# Minibinder substitutions against a Bacteroidota transposase IS200-like domain-containing protein

Target sequence: MKLQDGDLFHVYNRGNNSQKIFFERANYLYFLRKVGSELIPFADILCYCLMPNHFHFLLRPKNGVDEEYHPLSFAIGNLISSYSQAMNRRYHRSGSFFQQGTKAKLLTKDGYYAYTCFQYIHWNPVAARIVQELHQWPYSSYCDYAGLRNGKLPSKEWAFRLLDVTSDPAQFIEDSEGFRDWSFDLSRIY

Starting binder sequence: MSFFEFLRRLLFGSSFSFREFFKEFREAFKELAREHGGENSPFLKRFSFEIFFEVIELLEESSR

The predicted pose of the binder on its target:
């Protein structure tokens, strides 16, 4: 996949044989720290969701200098490899945790698919019936937009500018709830 | 706003932000469903999903 600065990408991967890649809170937090150190230099993260056996990001690449290879591609690979190595050491395993080839799907620049992808990513835990409400899943960016957490990982200003996501937390919660009836069906598109 | 008014504004150059577009679509479709006695119908909710993405496809093709 060719990553270009300023485009929007749905970036996702899944565990081998759909096995869990996150077993406990410490694993999720470790992965997010690695995302902060490895991906932020080369991407703005508009939103994310870590699921027990897969993850989703909506990314805006930045700081690309090579026409053939964007440094974000290498950063994603390093993130996957280093996390797998850490988990192998912690749980006395070998091999890769993830399927080969992290997917990166270009979204249209008009923003309609990017906005609905933003909603899809946050709705994943409810659609999977892991929780009943969006705020109950701590491993997505939803709570940062909803005013329930002040994490620095999501680039909220880019979501406000590019996707017209509201900066008002109460309105954000209401807007997000508008997708509840479609939450299961969105997986047919993404 | 009525669903037909929503379509007319869309076709004749009113710009919506992405968030406004979604909100206006939902309200317009909800009103259409009320007029046909089906606002809570699972069929109409599924149908709104299908129409929404057909409209998005048309908008993205025409913006080229």
């Amino acid at each position: 996949m060719k990553l270009q600065d300023g485009d929007l990408f749905h970036v996702y991967n899944r565990g081998n044989n759909s096995q869990k890649i996150f077993f406990e809170r410490a694993n999720y937090l470790y992965f997010l720290r690695k995302v902060g150190s490895e991906l932020i230099p080369f991407a703005d993260i508009l939103c994310y969701c870590l699921m027990p056996n897969h993850f989703h990001f909506l990314l805006r690449p930045k700081n690309g200098v090579d026409e053939e290879y964007h440094p974000l591609s290498f950063a994603i690979g390093n993130l996957i490899s280093s996390y797998s190595q850490a988990m192998n050491r912690r749980y006395h395993r070998s091999g890769s945790f993830f399927q080969q080839g992290t997917k990166a799907k270009l979204l249209t620049k008009d923003g309609y698919y990017a906005y609905t992808c933003f909603q899809y990513i946050h709705w994943n835990p409810v659609a999977a019936r892991i929780v009943q409400e969006l705020h109950q899943w701590p491993y997505s960016s939803y709570c940062d937009y909803a005013g329930l957490r002040n994490g620095k990982l999501p680039s909220k200003e880019w979501a406000f500018r590019l996707l017209d996501v509201t900066s008002d937390p109460a309105q954000f919660i209401e807007d997000s709830e508008g997708f509840r009836d479609w939450s299961f069906d969105l997986s047919r598109i993404y | 706003m009525s669903f037909f008014e929503f379509l007319r504004r869309l076709l004749f150059g009113s710009s919506f932000s992405f968030r406004e577009f979604f909100k206006e679509f939902r309200e317009a479709f909800k009103e259409l469903a009320r007029e046909h006695g089906g606002e809570n119908s699972p069929f109409l909710k599924r149908f709104s999903f299908e129409i929404f993405f057909e409209v998005i496809e048309l908008l993205e093709e025409s913006s080229r």

All structures and changes in binding described here are computed predictions, not measurements.

## Mutant 1: Phe52Tyr

What is the binding outcome of Phe52Tyr?

Prediction: an improvement.

In the binder's third helix, both rings rest against target Thr116 and Trp182, and the added hydroxyl finds no steady hydrogen bond partner there. Elsewhere, binder Arg19 and Arg26 gain contact with target Tyr115 and Trp182, respectively, while binder Lys45 loses its salt bridge to target Asp181. The benefit may come from this resettling. The mutant becomes the parent, the design on which further substitutions are made.

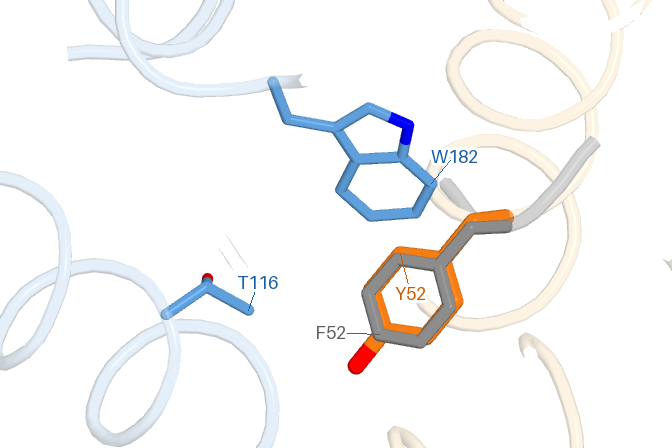
Phe52Tyr beside target Thr116 and Trp182, with the old side chain gray, the new one orange and the target's residues blue. Dashes in these pictures mark polar contacts in a single prediction; the text counts only contacts that most of the models share.

## Mutant 2: Ser17Thr

Is the Ser17Thr mutant a stronger binder?

Prediction: no, it binds about as well.

This position lies in the loop just before the binder's second helix. Serine and threonine both carry a hydroxyl, and each touches target Asp164 and hydrogen bonds to it. In this parent, the extra methyl group seems to make little difference. Ser17 stays.

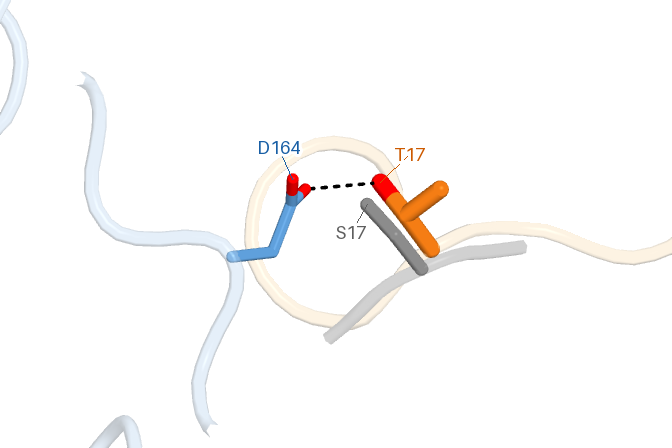
Ser17Thr beside target Asp164.

## Mutant 3: Phe18Pro

Does Phe18Pro give a stronger binder, a weaker binder or no change?

Prediction: a much stronger binder.

At the start of the binder's second helix, phenylalanine contacts target Asp110, Gly111, Tyr112, Tyr115 and Leu163. Proline keeps all of these except Asp110. New backbone hydrogen bonds join binder Phe16 to target Tyr112 and binder Arg19 to target Leu163, while Arg19 gives up its bond to the backbone of target Asp164.

Proline suits the first turn of a helix, and its compact ring may let the binder's backbone settle closer to the target. The parent now carries Phe18Pro/Phe52Tyr.

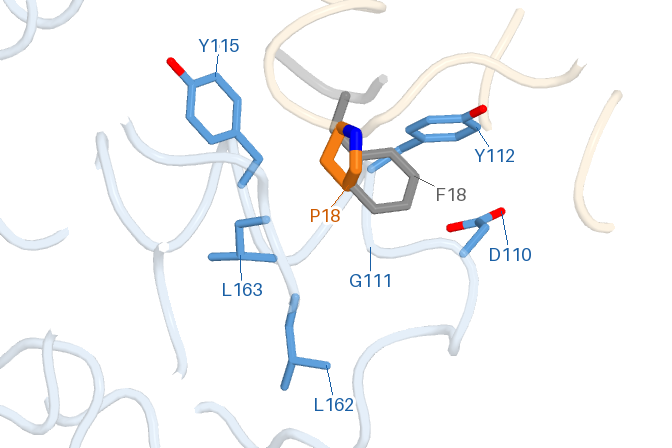
Phe18Pro among target Asp110, Gly111, Tyr112, Tyr115, Leu162 and Leu163.

## Mutant 4: Ser17Thr

How does Ser17Thr look for binding when it sits next to Pro18?

Prediction: poor; binding deteriorates sharply.

Threonine preserves the hydrogen bond to target Asp164 but loses serine's close fit against that residue. This small difference hardly explains so large a drop. Possibly a branched side chain is harder to accommodate once proline constrains the neighboring backbone. A substitution tolerated in one parent can be costly in another, and Ser17 is retained.

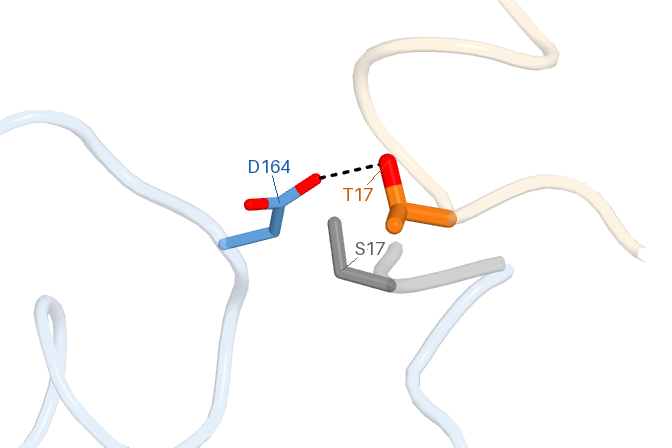
Ser17Thr with target Asp164.

## Mutant 5: Phe49Val

Can Phe49Val be regarded as beneficial for engaging the target?

Prediction: no, it is inconsequential.

From the binder's third helix, phenylalanine reaches target Trp182, Asp185, Leu186 and Ile189. The smaller valine reaches only Trp182 and Asp185, while binder Phe53 picks up a contact with target Tyr190. That may offset the loss, and a large ring appears dispensable at position 49. The parent is unchanged.

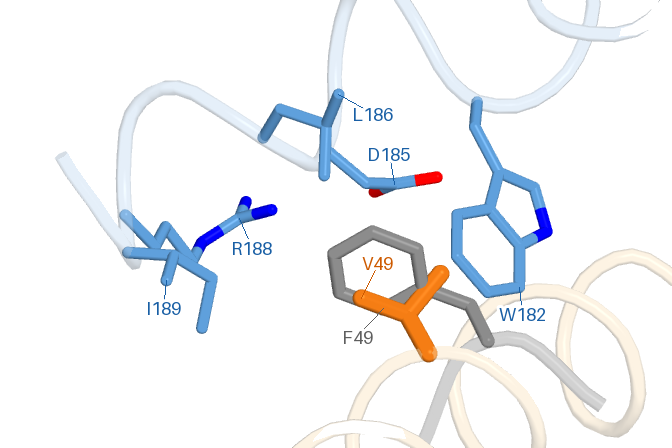
Phe49Val near target Trp182, Asp185, Leu186, Arg188 and Ile189.

## Mutant 6: Glu50Leu

In the computational model, does Glu50Leu tighten or loosen the complex?

Prediction: it loosens the complex.

Glu50, in the binder's third helix, forms a salt bridge with target Arg188. Leucine has no charge to offer and makes no lasting contact with the target. New hydrogen bonds appear elsewhere, including binder Tyr52 to target Thr116, but binder Arg19 loses its salt bridge to target Asp164. The missing charge pair at position 50 is the most direct explanation, and the glutamate stays.

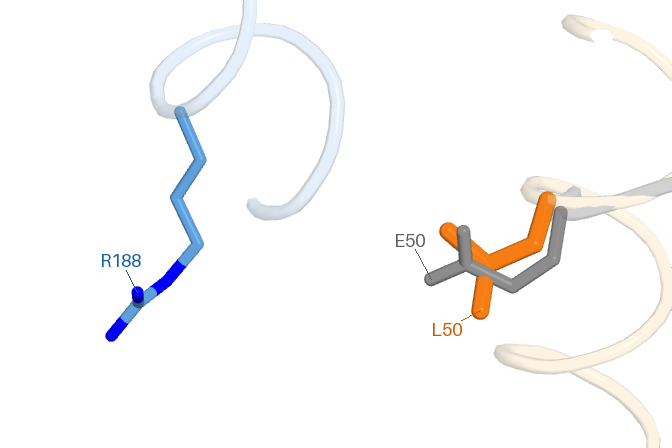
Glu50Leu opposite target Arg188.

## Mutant 7: Glu57Asp

What does Glu57Asp do to binding?

Prediction: it causes a large reduction.

Further along the binder's third helix, Glu57 hydrogen bonds to target Tyr113. Aspartate keeps that bond and even adds a salt bridge to target Arg188, so the local contacts do not explain the result. Elsewhere, binder Arg26 loses its salt bridge to target Asp181. The shorter acid, which is also less favorable in helices, may shift how the binder sits. Glu57 is kept.

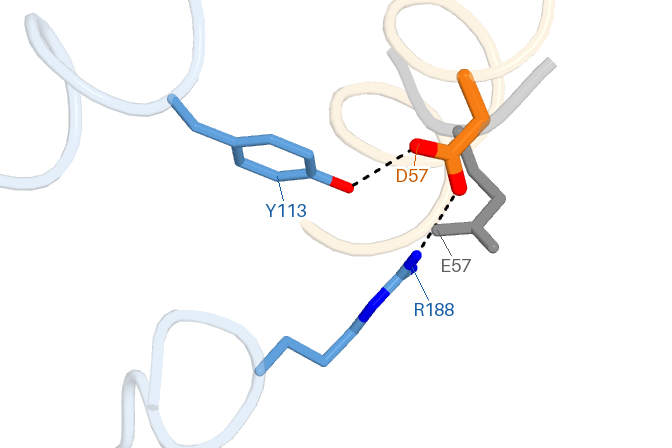
Glu57Asp with target Tyr113 and Arg188.

## Mutant 8: Phe22His

Does the Phe22His mutant bind more strongly?

Prediction: no, it binds about as well as the parent.

Phe22 projects from the binder's second helix toward target Tyr115, Gly178, Phe179 and Trp182. Histidine loses Tyr115 but keeps the others, with some reshuffling of contacts around binder residues 17 to 19. A smaller, more polar ring seems adequate for this largely aromatic patch. With nothing gained, Phe22 remains.

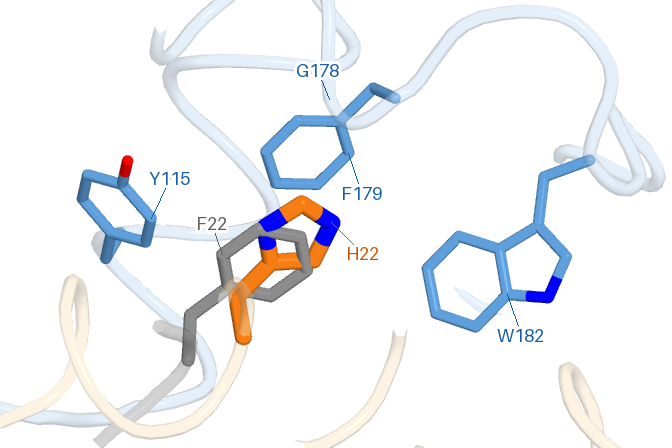
Phe22His among target Tyr115, Gly178, Phe179 and Trp182.

## Mutant 9: Arg46Glu

Where does Arg46Glu belong: stronger binder, weaker binder or no change?

Prediction: a much weaker binder.

Arg46, in the binder's third helix, pairs with target Asp185, although it also lies near the like charge of target Arg188. Glutamate forfeits the salt bridge and only grazes target Ser183. Binder Lys23 and Arg26 also lose their bridges to target Asp175 and Asp181, respectively. Pairing with this acidic stretch apparently matters more than relieving the repulsion from Arg188. The parent keeps Arg46.

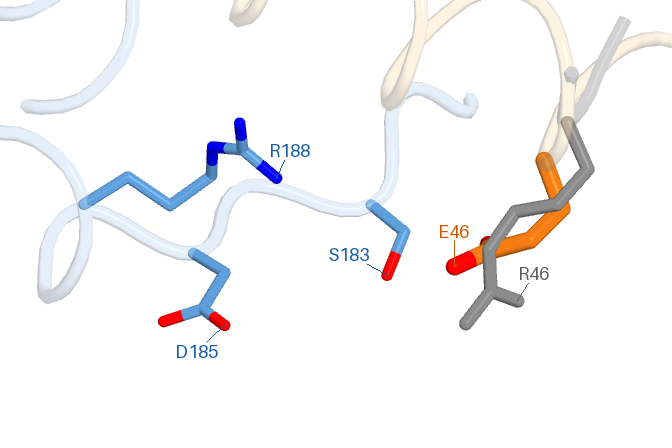
Arg46Glu near target Ser183, Asp185 and Arg188.

## Mutant 10: Arg19Asn

How does Arg19Asn look for binding?

Prediction: very poor; binding falls steeply.

Early in the binder's second helix, Arg19 lies against target Tyr115 and Asp164 and forms salt bridges with Asp164 and Asp175. Its backbone also hydrogen bonds to that of target Leu163. The mutant cannot be placed reliably on the target, so its contacts are unknown. Short, neutral asparagine presumably lacks both the reach and the charge to span these acids. Arg19 stays.

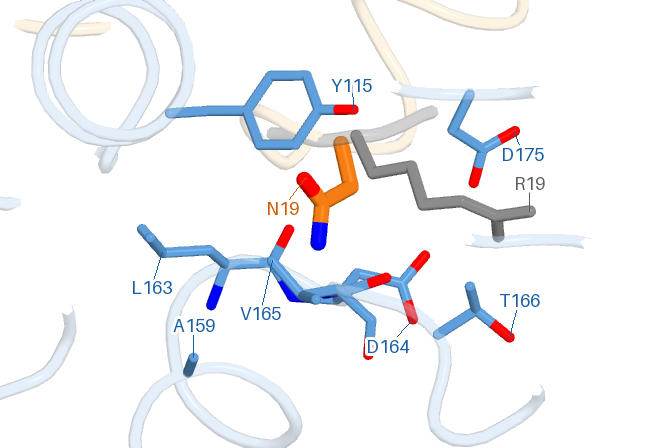
Arg19Asn, laid onto the parent's pose, with target residues including Tyr115, Leu163, Asp164 and Asp175.

## Mutant 11: Phe21Met

Is Phe21Met beneficial for engagement of the target?

Prediction: no, it is highly detrimental.

Both side chains extend from the binder's second helix to touch target Tyr112, so the contacts alone leave the drop unexplained. Flexible methionine may be a poor replacement for a rigid ring against that tyrosine. Binder Glu20 also ends up near the like charge of target Asp164. Phe21 is retained.

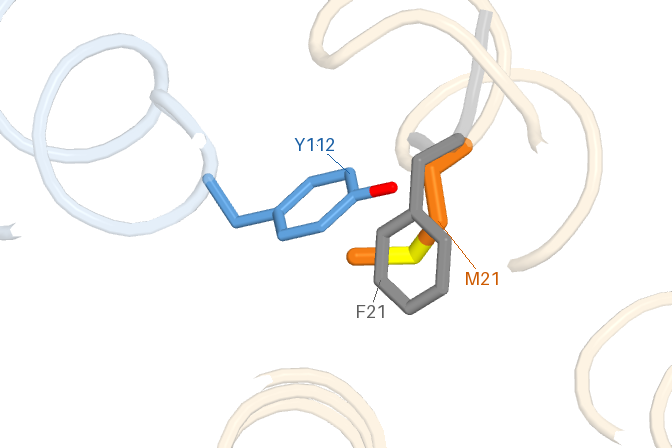
Phe21Met against target Tyr112.

## Mutant 12: Phe16Ile

Does Phe16Ile tighten or loosen the modelled complex?

Prediction: it loosens it greatly.

This binder loop residue hydrogen bonds to target Tyr112 through its backbone, and isoleucine does the same. Nearby, however, binder Pro18 and Arg19 both lose their hold on target Leu163, and binder Lys23 loses its salt bridge to target Asp175. The phenylalanine side chain may help indirectly by shaping the loop that leads into the helix. It stays in the parent.

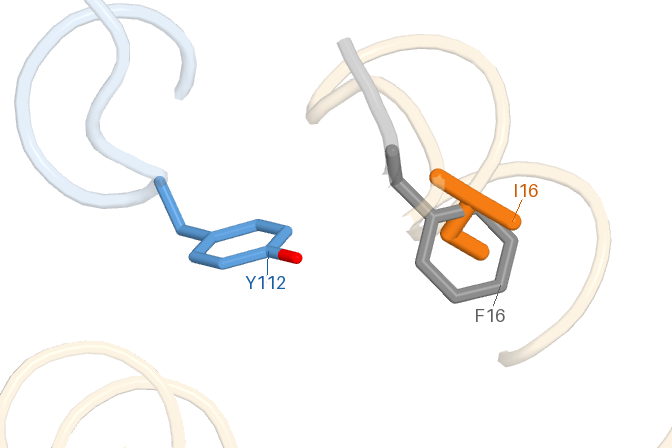
Phe16Ile beside target Tyr112.

## Mutant 13: Glu60Asp

What is the outcome of Glu60Asp for binding?

Prediction: a reduction.

Near the end of the binder's third helix, Glu60 rests against target Thr108. Aspartate instead contacts target Gly111 and Tyr112 and hydrogen bonds to the backbone of Tyr112 and Tyr113. Meanwhile, binder Pro18 and Arg19 lose their contacts with target Leu163. The shorter side chain may make its new bonds at the expense of the fit nearby. Glu60 is kept.

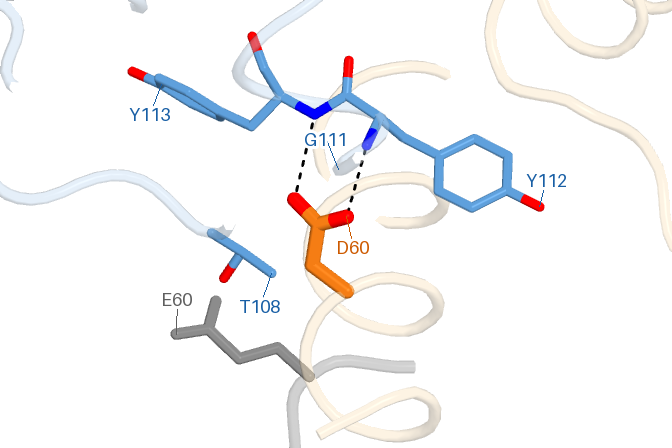
Glu60Asp among target Thr108, Gly111, Tyr112 and Tyr113.

## Mutant 14: Glu60Gln

Is Glu60Gln a stronger binder than the parent?

Prediction: no, it is about equal.

Glutamine matches glutamate's length without its charge. It keeps the contact with target Thr108 and adds hydrogen bonds to Thr108 and target Asp110, with no clear net benefit. Taken with the aspartate mutant, this suggests that length matters more than charge at binder position 60. The parent stays as it is.

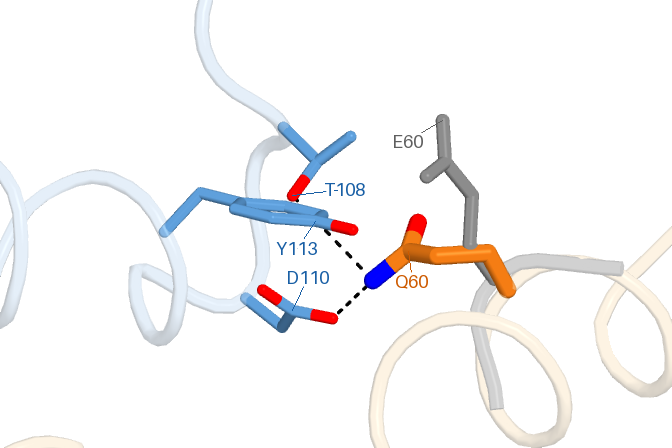
Glu60Gln near target Thr108, Asp110 and Tyr113.

## Mutant 15: Phe22Tyr

Should Phe22Tyr be classed as stronger, weaker or unchanged in binding?

Prediction: essentially unchanged.

Tyrosine keeps phenylalanine's contacts with target Tyr115, Phe179 and Trp182, and it meets target Gly178 through a hydrogen bond to that residue's backbone. Binder Arg19 loses its salt bridge to target Asp164, perhaps cancelling any gain. As with histidine, the site seems to accept a different aromatic ring without rewarding it. Phe22 remains.

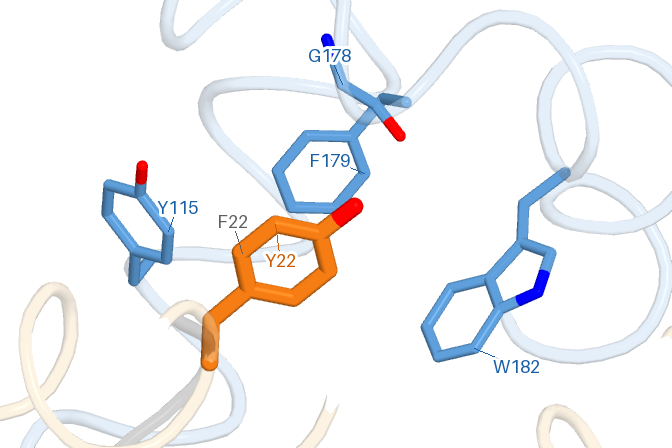
Phe22Tyr among target Tyr115, Gly178, Phe179 and Trp182.

## Mutant 16: Glu50Ala

How does binding look with Glu50Ala?

Prediction: poor; it weakens.

Like leucine, alanine gives up the salt bridge to target Arg188 and finds no steady partner. Binder Pro18 and Arg19 also disengage from target Leu163. Since a small and a large nonpolar side chain both fall short, the loss probably reflects the missing acid more than size. Glu50 is retained.

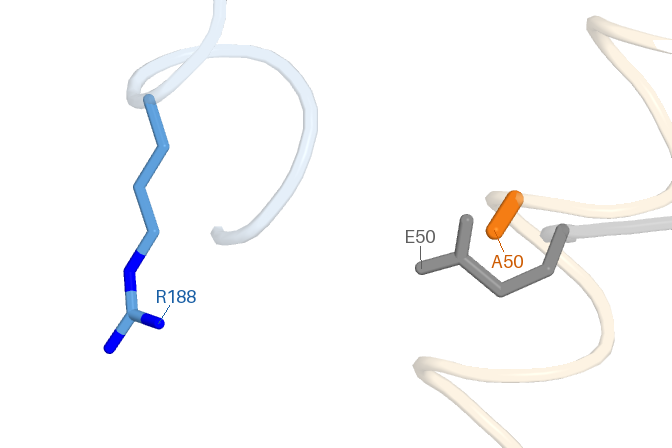
Glu50Ala opposite target Arg188.

## Mutant 17: Phe16Trp

Does Phe16Trp benefit the binder's engagement of the target?

Prediction: no, it is strongly detrimental.

The backbone hydrogen bond to target Tyr112 survives, but binder Pro18 and Arg19 again lose their contacts with target Leu163. That loss also occurs in the neutral Phe22His mutant, so it cannot be the whole explanation. With both isoleucine and tryptophan faring badly, the loop may need phenylalanine's particular shape, beyond simple hydrophobicity or aromaticity. Phe16 stays.

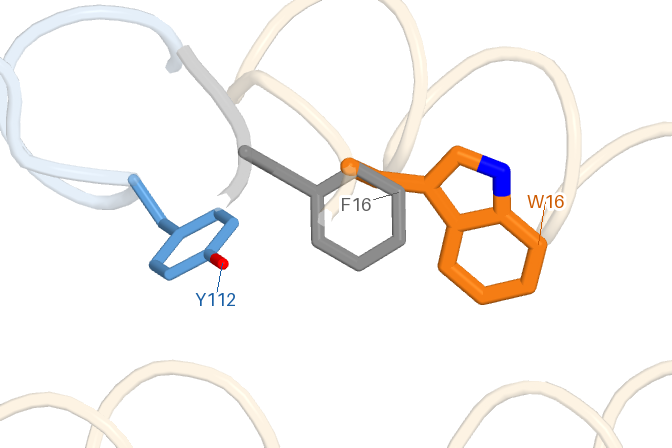
Phe16Trp beside target Tyr112.

## Mutant 18: Arg46Trp

In the model, is the complex tighter or looser with Arg46Trp?

Prediction: it is far looser.

Bulky, uncharged tryptophan cannot replace arginine's salt bridge to target Asp185. The mutant's placement on the target is too uncertain for new contacts to be described. Together with the glutamate mutant, it suggests that binder position 46 needs a positive charge. Arg46 is kept.

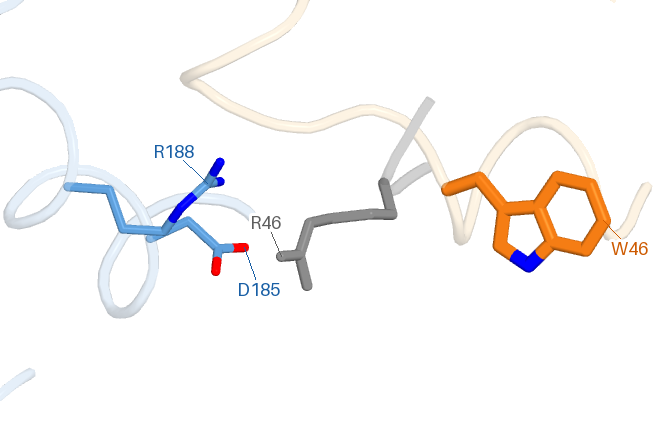
Arg46Trp, laid onto the parent's pose, with target Asp185 and Arg188.

## The final design and what the predictions favor

The best design is Phe18Pro/Phe52Tyr. It has a confidently modelled interface and is predicted to bind far better than the starting binder.

Final binder sequence: MSFFEFLRRLLFGSSFSPREFFKEFREAFKELAREHGGENSPFLKRFSFEIYFEVIELLEESSR

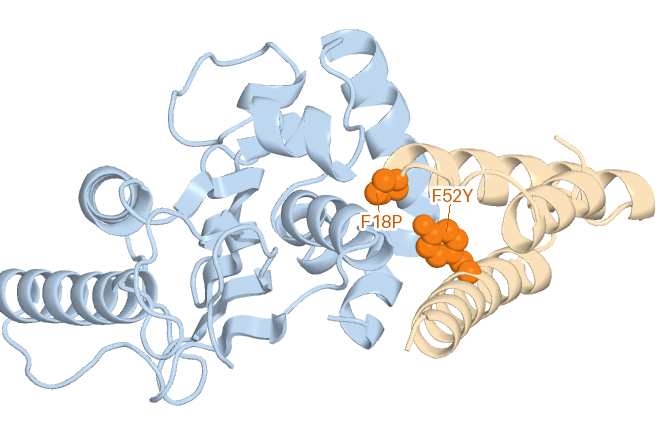
The whole final complex, with the target pale blue, the binder pale orange and the substituted side chains Pro18 and Tyr52 as orange spheres.

The predictions favor a binder that covers the target's aromatic and hydrophobic surface around Tyr112, Tyr113, Tyr115, Phe179 and Trp182. On the binder, phenylalanine is preferred to methionine at position 21, and tyrosine to phenylalanine at 52. Position 22 accepts phenylalanine, tyrosine or histidine, and 49 tolerates valine. Binder Phe53, Ile56 and Leu59 also contact this surface, though they are untested.

The entry to the binder's second helix appears especially sensitive. The favored combination is Phe16, Ser17 and Pro18, with backbone hydrogen bonds from this region to target Tyr112 and Leu163.

Around this core, the predictions favor complementary charges: binder Arg19 facing target Asp164 and Asp175, binder Arg46 facing target Asp185, and binder Glu50 facing target Arg188. Long polar side chains suit the far end of the third helix, with glutamate at 57 and glutamate or glutamine at 60.

The predictions argue against removing those paired charges, shortening binder residues 57 or 60 to aspartate, replacing Phe16 with isoleucine or tryptophan, and placing Thr17 beside Pro18. An added hydrogen bond or salt bridge does not by itself improve predicted binding, so each should be weighed against what the rest of the interface loses.